User: The target is bacterial small ribosomal subunit protein bS20.

Target sequence: MANHKSALKRNRQNHKKNERNKGYRTLVKTLSKKVRTEAEAGNKEQAQKELKTAQKAIAKVGGKGILHARAASRKISSLTRLVNRTP

Starting nanobody, numbered sequentially: EVQLLESGGGEVQPGGSLRLSCAASGFTGDIPAMSWYRQAPGKQREWVSTIAEDGDADYAESVKGRFTISRDNAKNTLYLQMSSLRAEDTAVYYCATLDVYETDDDSVDVHRYWGQGTLVTVKP

Co-folded model of the target and the binder:
């Protein structure tokens, strides 16, 4: 028990192991698609609303180590640019 | 409240087929991710398959080509079509969902919900 906790305390945490929860990756995909769908339909106000929810959820999933932190940041930035250039 | 109710389990011969269902209720919107897990006697619960709201699906290697996950978004119902069943597929199958709730402090909560399970037995 203590040795297992010590291995986990290595805190460079193996990000590949944190991806075991496939549902969280699918959640991020679904929320990202909702943002893109509204932006592509020209519904900027709704896309902004969906973006706020997606940003927060992607950040939370990244904080769980399920997504690499850099990948979460890149996803958020990409969605933000898309929404910003929606007429 | 939130409920996940699995059905469709039973006994089947090797090579047979079953279709599992999971009715999800008490959710206030579309469910972003729905999954099947299974737990054989004496083993850890293992992931089987996950499906996104748009129908995009992913599968554990051990079930690819034999199992098909699907969902009906109008009914919030999840399905697992199992074919070419083998003895090692014997397990309690669990429905699971992830949902997102907005909170008042400029944050969201991500919650996982589990059903009670339905037993699938593939006779030797």
């Amino acid at each position: 028990m203590a040795n297992h906790k010590s291995a986990l305390k290595r805190n460079r945490q193996n990000h590949k192991k944190n991806e075991r929860n496939k549902g969280y990756r699918t959640l991020v995909k679904t929320l990202s698609k909702k943002v893109r769908t509204e932006a592509e339909a020209g519904n900027k106000e709704q896309a902004q609303k969906e973006l706020k929810t997606a940003q927060k959820a992607i950040a939370k999933v990244g904080g769980k180590g399920i997504l690499h932190a850099r990948a979460a940041s890149r996803k958020i930035s990409s969605l933000t640019r898309l929404v910003n250039r929606t007429p | 409240e939130v409920q996940l109710l699995e059905s469709g389990g039973g006994e089947v011969q090797p090579g047979g087929s079953l279709r599992l269902s999971c009715a999800a209720s008490g959710f206030t919107g579309d469910i972003p991710a729905m999954s099947w897990y299974r737990q054989a006697p004496g083993k850890q619960r293992e992931w089987v398959s996950t499906i996104a709201e748009d129908g995009d699906a992913d599968y554990a290697e051990s079930v690819k080509g034999r199992f098909t996950i699907s969902r009906d978004n109008a009914k919030n119902t999840l399905y697992l079509q199992m074919s070419s069943l083998r003895a090692e597929d014997t397990a309690v199958y669990y429905c699971a969902t992830l949902d997102v709730y907005e909170t008042d402090d400029d944050s969201v909560d991500v919650h996982r919900y589990w059903g009670q399970g339905t037993l699938v037995t593939v006779k030797p």

Expert: All structures and binding effects discussed here are computed predictions, not measurements.

User: How does binding shift, if at all, with the binder mutation P32A?

Expert: It is predicted to shift downward, so the starting sequence remains the working design. Neither version of this CDR1 position gives a reliable pose, so contacts cannot explain the drop.

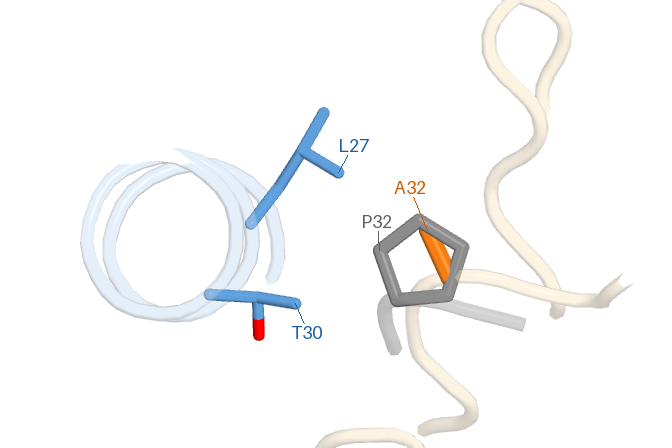
P32A near target Leu27 and Thr30, with the old side chain gray, the new one orange and target residues blue. Each close-up shows one of several predicted models, with close polar atoms joined by dashes; the description keeps to bonds found in a majority of the models.

User: Can I order L98Y without worrying about losing binding?

Expert: Yes, predicted binding improves, and L98Y joins the working design. A credible pose emerges, with Tyr98 in CDR3 lying against target Gly23, Tyr24 and Leu27. Its broad ring plausibly fills the space that glycine leaves on the helix surface.

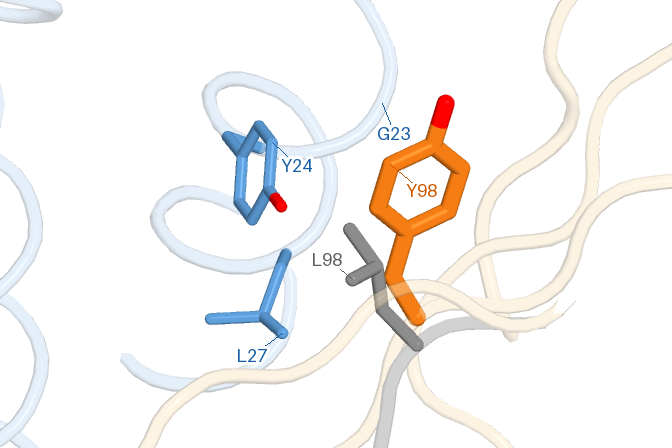
L98Y with target Gly23, Tyr24 and Leu27.

User: Does Y98L with R112E leave binding unchanged?

Expert: No, predicted binding falls sharply, and the pose becomes uncertain. This round removes both Tyr98 and CDR3's Arg112, which rests on target Tyr24 and hydrogen-bonds to the backbone of target Arg20. Undoing L98Y could alone account for the loss.

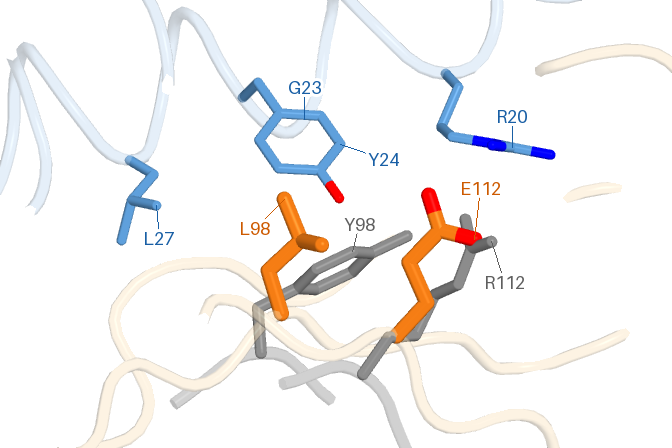
Y98L and R112E with target Arg20, Gly23, Tyr24 and Leu27.

User: Does A52N weaken or strengthen binding?

Expert: It greatly weakens predicted binding, leaving no dependable pose. Ala52 in CDR2 only grazes target Thr26 and Thr30, but there may be too little room for a larger, polar amide.

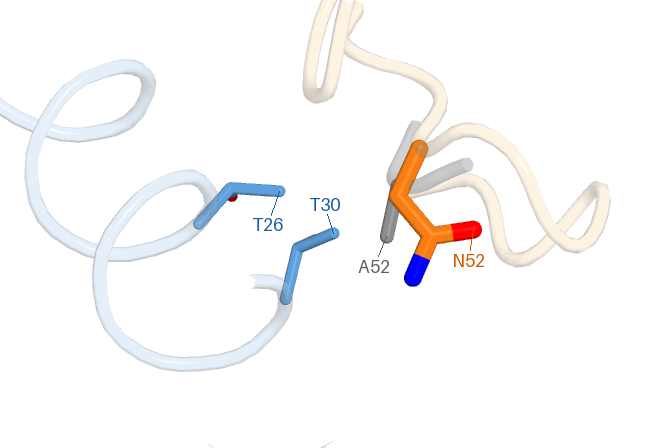
A52N with target Thr26 and Thr30.

User: How does binding shift with T50W plus V110L?

Expert: It shifts far downward in the prediction, with no settled pose. Thr50 in CDR2 meets target Thr26, while Val110 in CDR3 nestles among target Tyr24, Leu27, Ala57, Lys60 and Val61. Either larger replacement could crowd the interface.

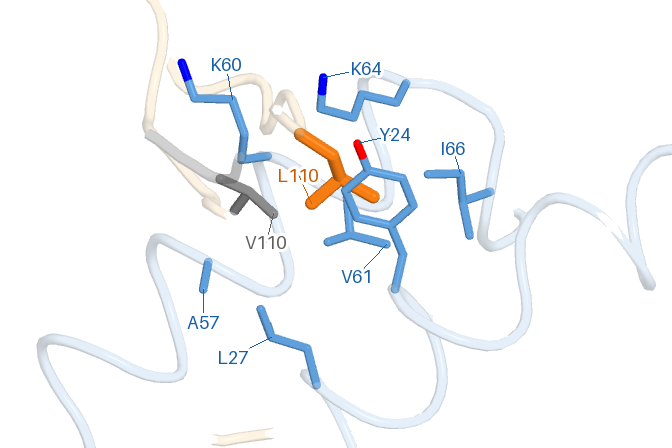
V110L laid onto the earlier pose, near target Tyr24, Leu27, Ala57, Lys60 and Val61.

User: Can I order P32F without losing binding?

Expert: No, expected binding drops steeply, and docking becomes unreliable. Binder Pro32 sits against target Leu27 and Thr30, with its backbone hydrogen-bonded to that threonine. Phenylalanine may be too bulky for this close approach.

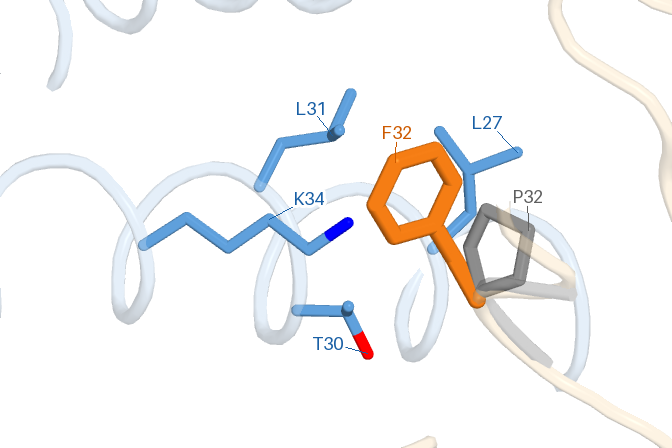
P32F laid onto the earlier pose, near target Leu27 and Thr30.

User: Does D106N leave binding unchanged?

Expert: Yes, predicted binding is about the same, and the mutation is not kept. This CDR3 position loses its salt bridge to target Lys56 but retains a backbone hydrogen bond to it. A new salt bridge between binder Asp109 and target Lys60 may compensate.

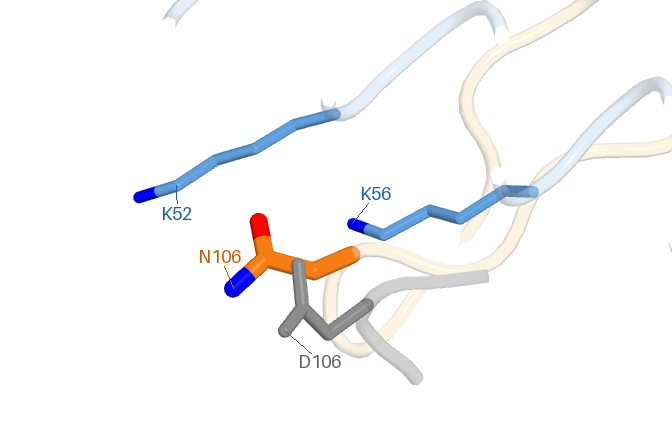
D106N with target Lys52 and Lys56.

User: Does S35L with Y98L weaken or strengthen binding?

Expert: Neither; modelled binding is roughly steady, so the working design stays. In CDR1, Ser35 skims target Gly23, whereas Leu35 leans on target Lys22. Leu98 still meets target Gly23 and Tyr24 but misses Leu27. Binder Trp47 loses target Glu19, binder Val110 loses target Ala57 and Val61, and binder Asp109 gains a salt bridge to target Lys60. Since only S35L separates this variant from the start, Leu35 appears to offset the missing tyrosine.

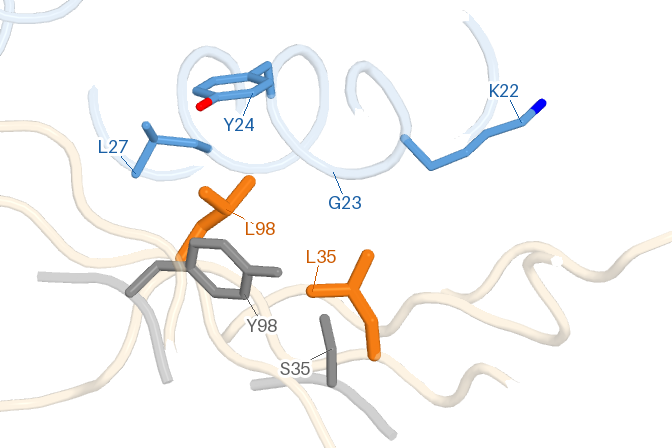
S35L and Y98L with target Lys22, Gly23, Tyr24 and Leu27.

User: Which way does binding shift, if at all, with Y98F?

Expert: Predicted binding shifts far downward, without a trustworthy pose. Phenylalanine keeps the ring that covers target Gly23, Tyr24 and Leu27, lacking only the hydroxyl. The contacts don't explain this: Tyr98 shows no hydrogen bond to the target, and leucine serves here alongside binder Leu35.

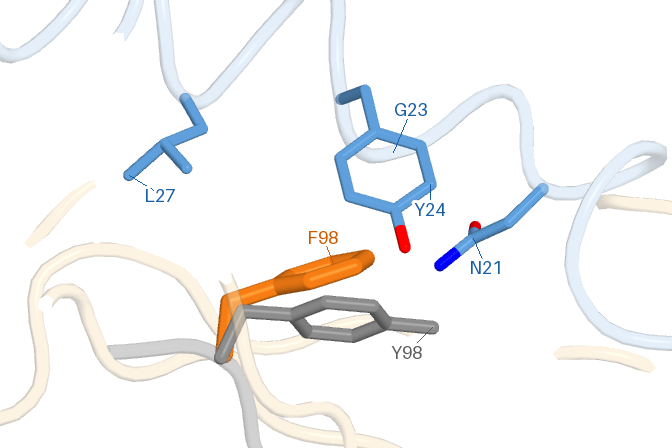
Y98F with target Gly23, Tyr24 and Leu27.

User: Can I order E53D with D54I without risking binding?

Expert: No, computed binding drops heavily, and the pose is unresolved. In CDR2, Glu53 forms a salt bridge with target Lys34, and Asp54 lies against and pairs with target Lys33. Shortening one acid and removing the other could disrupt both pairings, though their effects aren't separated.

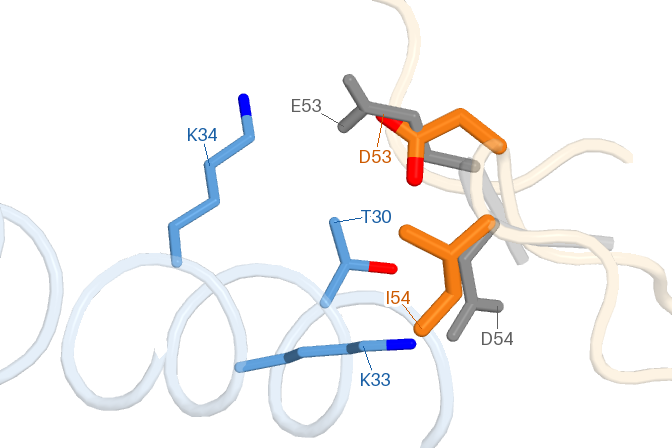
E53D and D54I laid onto the earlier pose, near target Lys33 and Lys34.

User: Does A33Q leave binding unchanged?

Expert: No, predicted binding plunges, and no clear pose remains. Ala33 in CDR1 tucks its methyl against target Thr26 and Leu27, where glutamine probably cannot fit.

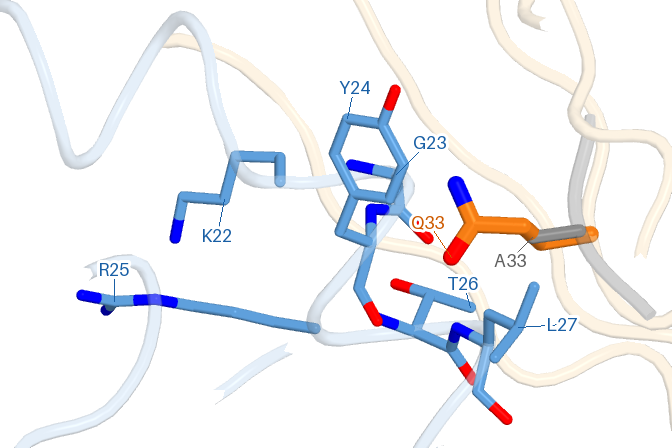
A33Q laid onto the earlier pose, near target Thr26 and Leu27.

User: Does I51S with V108W weaken or strengthen binding?

Expert: It severely weakens modelled binding and leaves the placement uncertain. Ile51 in CDR2 just brushes target Thr26, while Val108 in CDR3 presses on target Lys56 and Ala57. Serine might loosen the nanobody's own packing, or tryptophan might collide with the target helix.

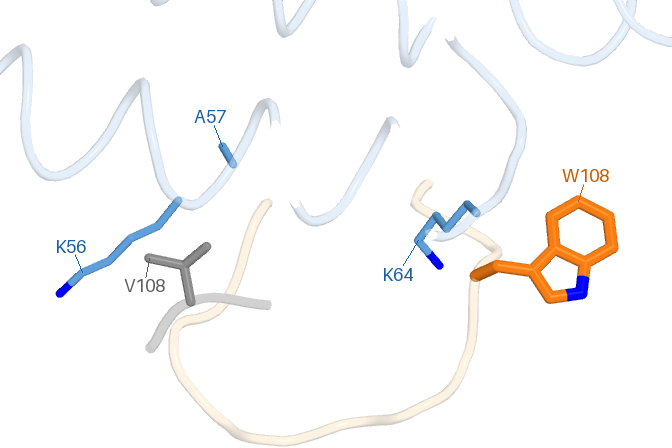
V108W laid onto the earlier pose, near target Lys56 and Ala57.

User: Could you tell me how binding shifts with V110Q?

Expert: It is predicted to shift sharply downward, with no convincing pose. Binder Val110 occupies a largely hydrophobic patch around target Tyr24, Leu27, Ala57 and Val61. Burying a longer, polar side chain there is probably costly.

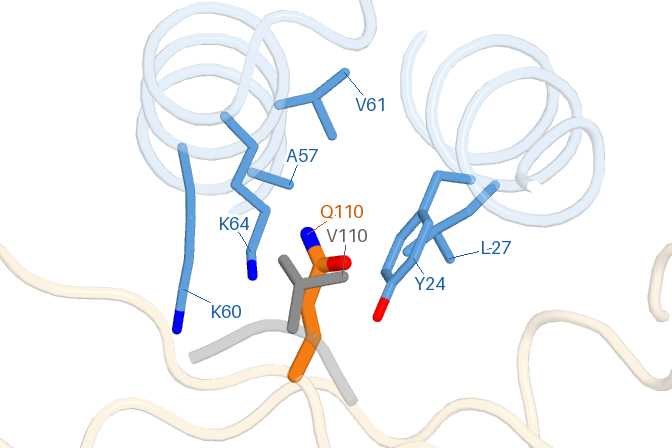
V110Q with target Tyr24, Leu27, Ala57, Lys60 and Val61.

User: Can I order D54Q with V108W and keep binding?

Expert: No, a large loss is predicted, and the pose is doubtful. Binder Gln54 lacks the charge that pairs with target Lys33, and Trp108 adds bulk where valine meets target Lys56 and Ala57. Both rounds containing V108W fare badly, but neither isolates it.

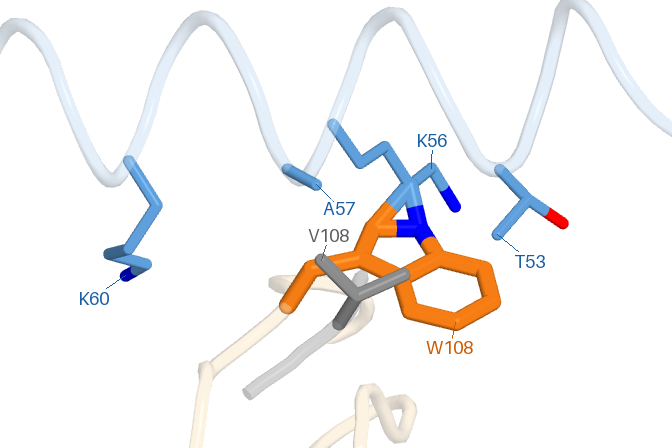
V108W with target Thr53, Lys56, Ala57 and Lys60.

User: Does S107D with D109E leave binding unchanged?

Expert: No, predicted binding goes up, and both CDR3 mutations enter the working design. Ser107 hardly reaches target Lys56 and Lys60, whereas Asp107 forms a salt bridge with Lys60. Binder position 109 only grazes that lysine before and after. The new bridge is a plausible cause, although neither mutation is tried alone.

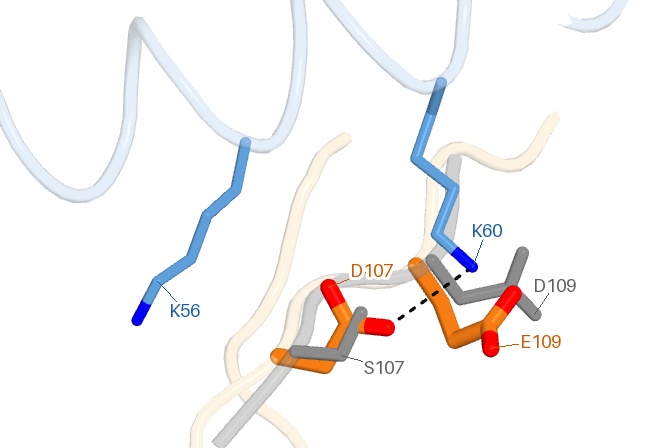
S107D and D109E with target Lys56 and Lys60.

User: Does P32F weaken or strengthen binding in this working design?

Expert: It again greatly weakens predicted binding and unsettles the pose. The CDR3 changes apparently cannot make up for disturbing proline's fit against target Leu27 and Thr30.

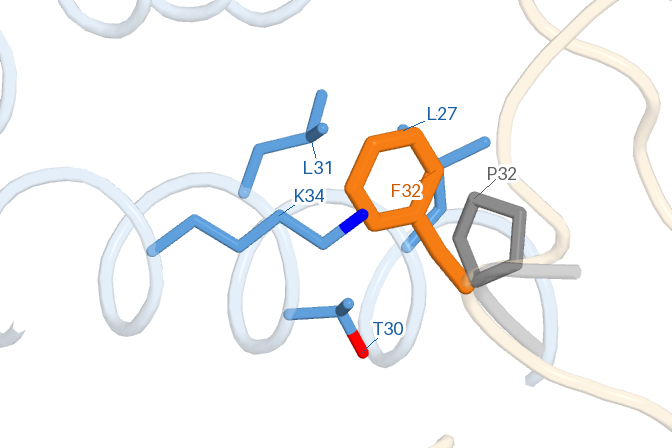
P32F laid onto the earlier pose, near target Leu27, Thr30, Leu31 and Lys34.

User: How does binding shift, if at all, with A33L?

Expert: Computed binding shifts far downward, with no reliable placement. Hydrophobic leucine fails as polar glutamine does, suggesting that size is the constraint beside target Thr26 and Leu27.

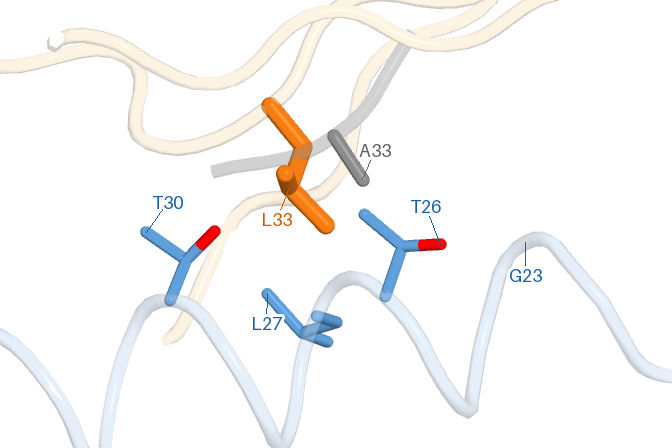
A33L with target Gly23, Thr26, Leu27 and Thr30.

User: Can I order D99T without worrying about binding?

Expert: Yes, binding is expected to improve, and D99T is carried forward. Both side chains at this CDR3 position make only glancing contact with target Leu27. Elsewhere, binder Asp30 gains a salt bridge to target Lys34, and binder Val110 settles against target Lys60. Removing a charge near leucine may help, or the loop may adjust.

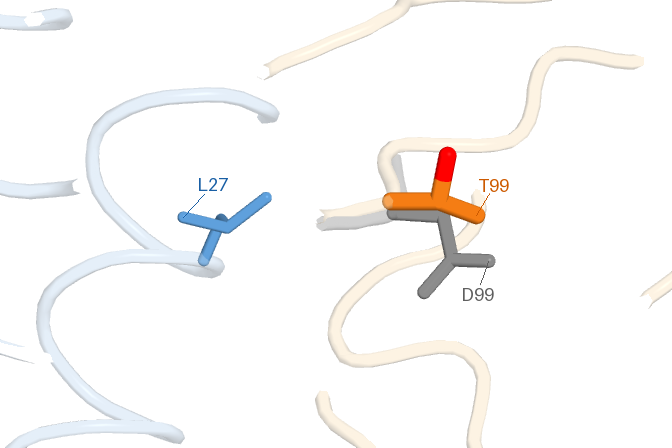
D99T with target Leu27.

User: Does R112E alone leave binding unchanged?

Expert: Yes, predicted binding is essentially unchanged, so Arg112 stays. Both side chains rest on target Tyr24, and glutamate adds a hydrogen bond to it. This suggests Y98L drives the earlier paired loss, though the working design now differs.

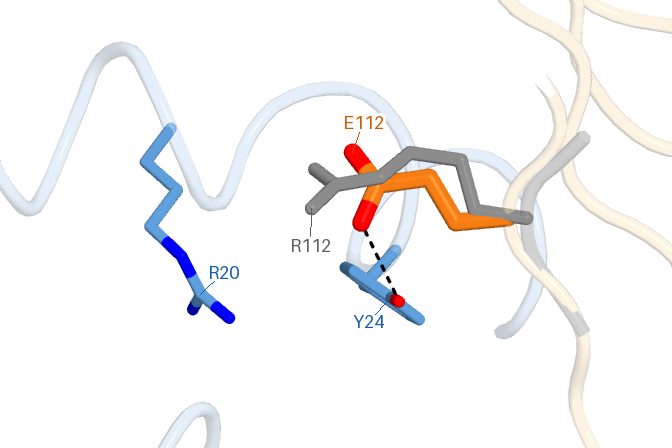
R112E with target Arg20 and Tyr24.

User: Which design comes out best, and what does this target want?

Expert: The best carries L98Y, D99T, S107D and D109E. Its predicted binding is far better than the start's, with moderate confidence in the interface.

Final sequence: EVQLLESGGGEVQPGGSLRLSCAASGFTGDIPAMSWYRQAPGKQREWVSTIAEDGDADYAESVKGRFTISRDNAKNTLYLQMSSLRAEDTAVYYCATYTVYETDDDDVEVHRYWGQGTLVTVKP

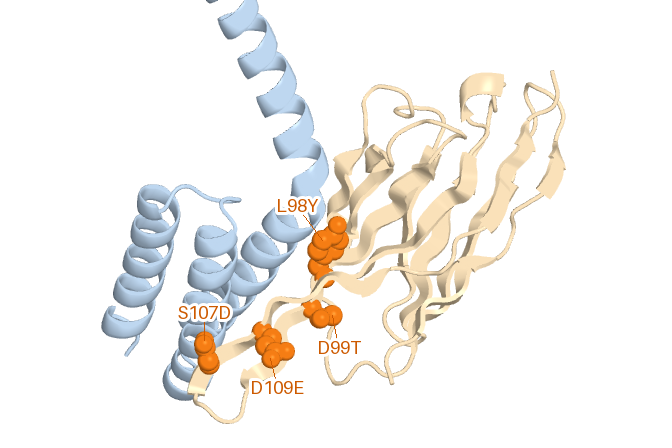
The final complex, with the target pale blue, the binder pale orange and side chains differing from the start as orange spheres.

The predictions favor a snug hydrophobic center on the target helices. Binder Tyr98 covers target Gly23, Tyr24 and Leu27, while compact Pro32, Ala33 and Thr50 fit around target Thr26, Leu27 and Thr30. Binder Val100, Val108 and Val110 extend the packing toward target Leu31, Thr53 and Ala57.

Around that center, they favor acidic side chains facing target lysines: Asp30 and Glu53 with Lys34, Asp54 with Lys33, Asp58 with Lys22, Asp106 with Lys56, and Asp107 with Lys60. The charge at binder position 106 appears dispensable, 112 accepts arginine or glutamate, and 99 prefers threonine to aspartate.

They disfavor enlarging binder Ala33 or Ala52, replacing Pro32, or placing glutamine at 110. At 98, phenylalanine fares poorly, and leucine holds up only alongside Leu35. Tryptophan at 50 or 108 and changes to Glu53 or Asp54 also look risky, though that evidence comes only from paired mutations.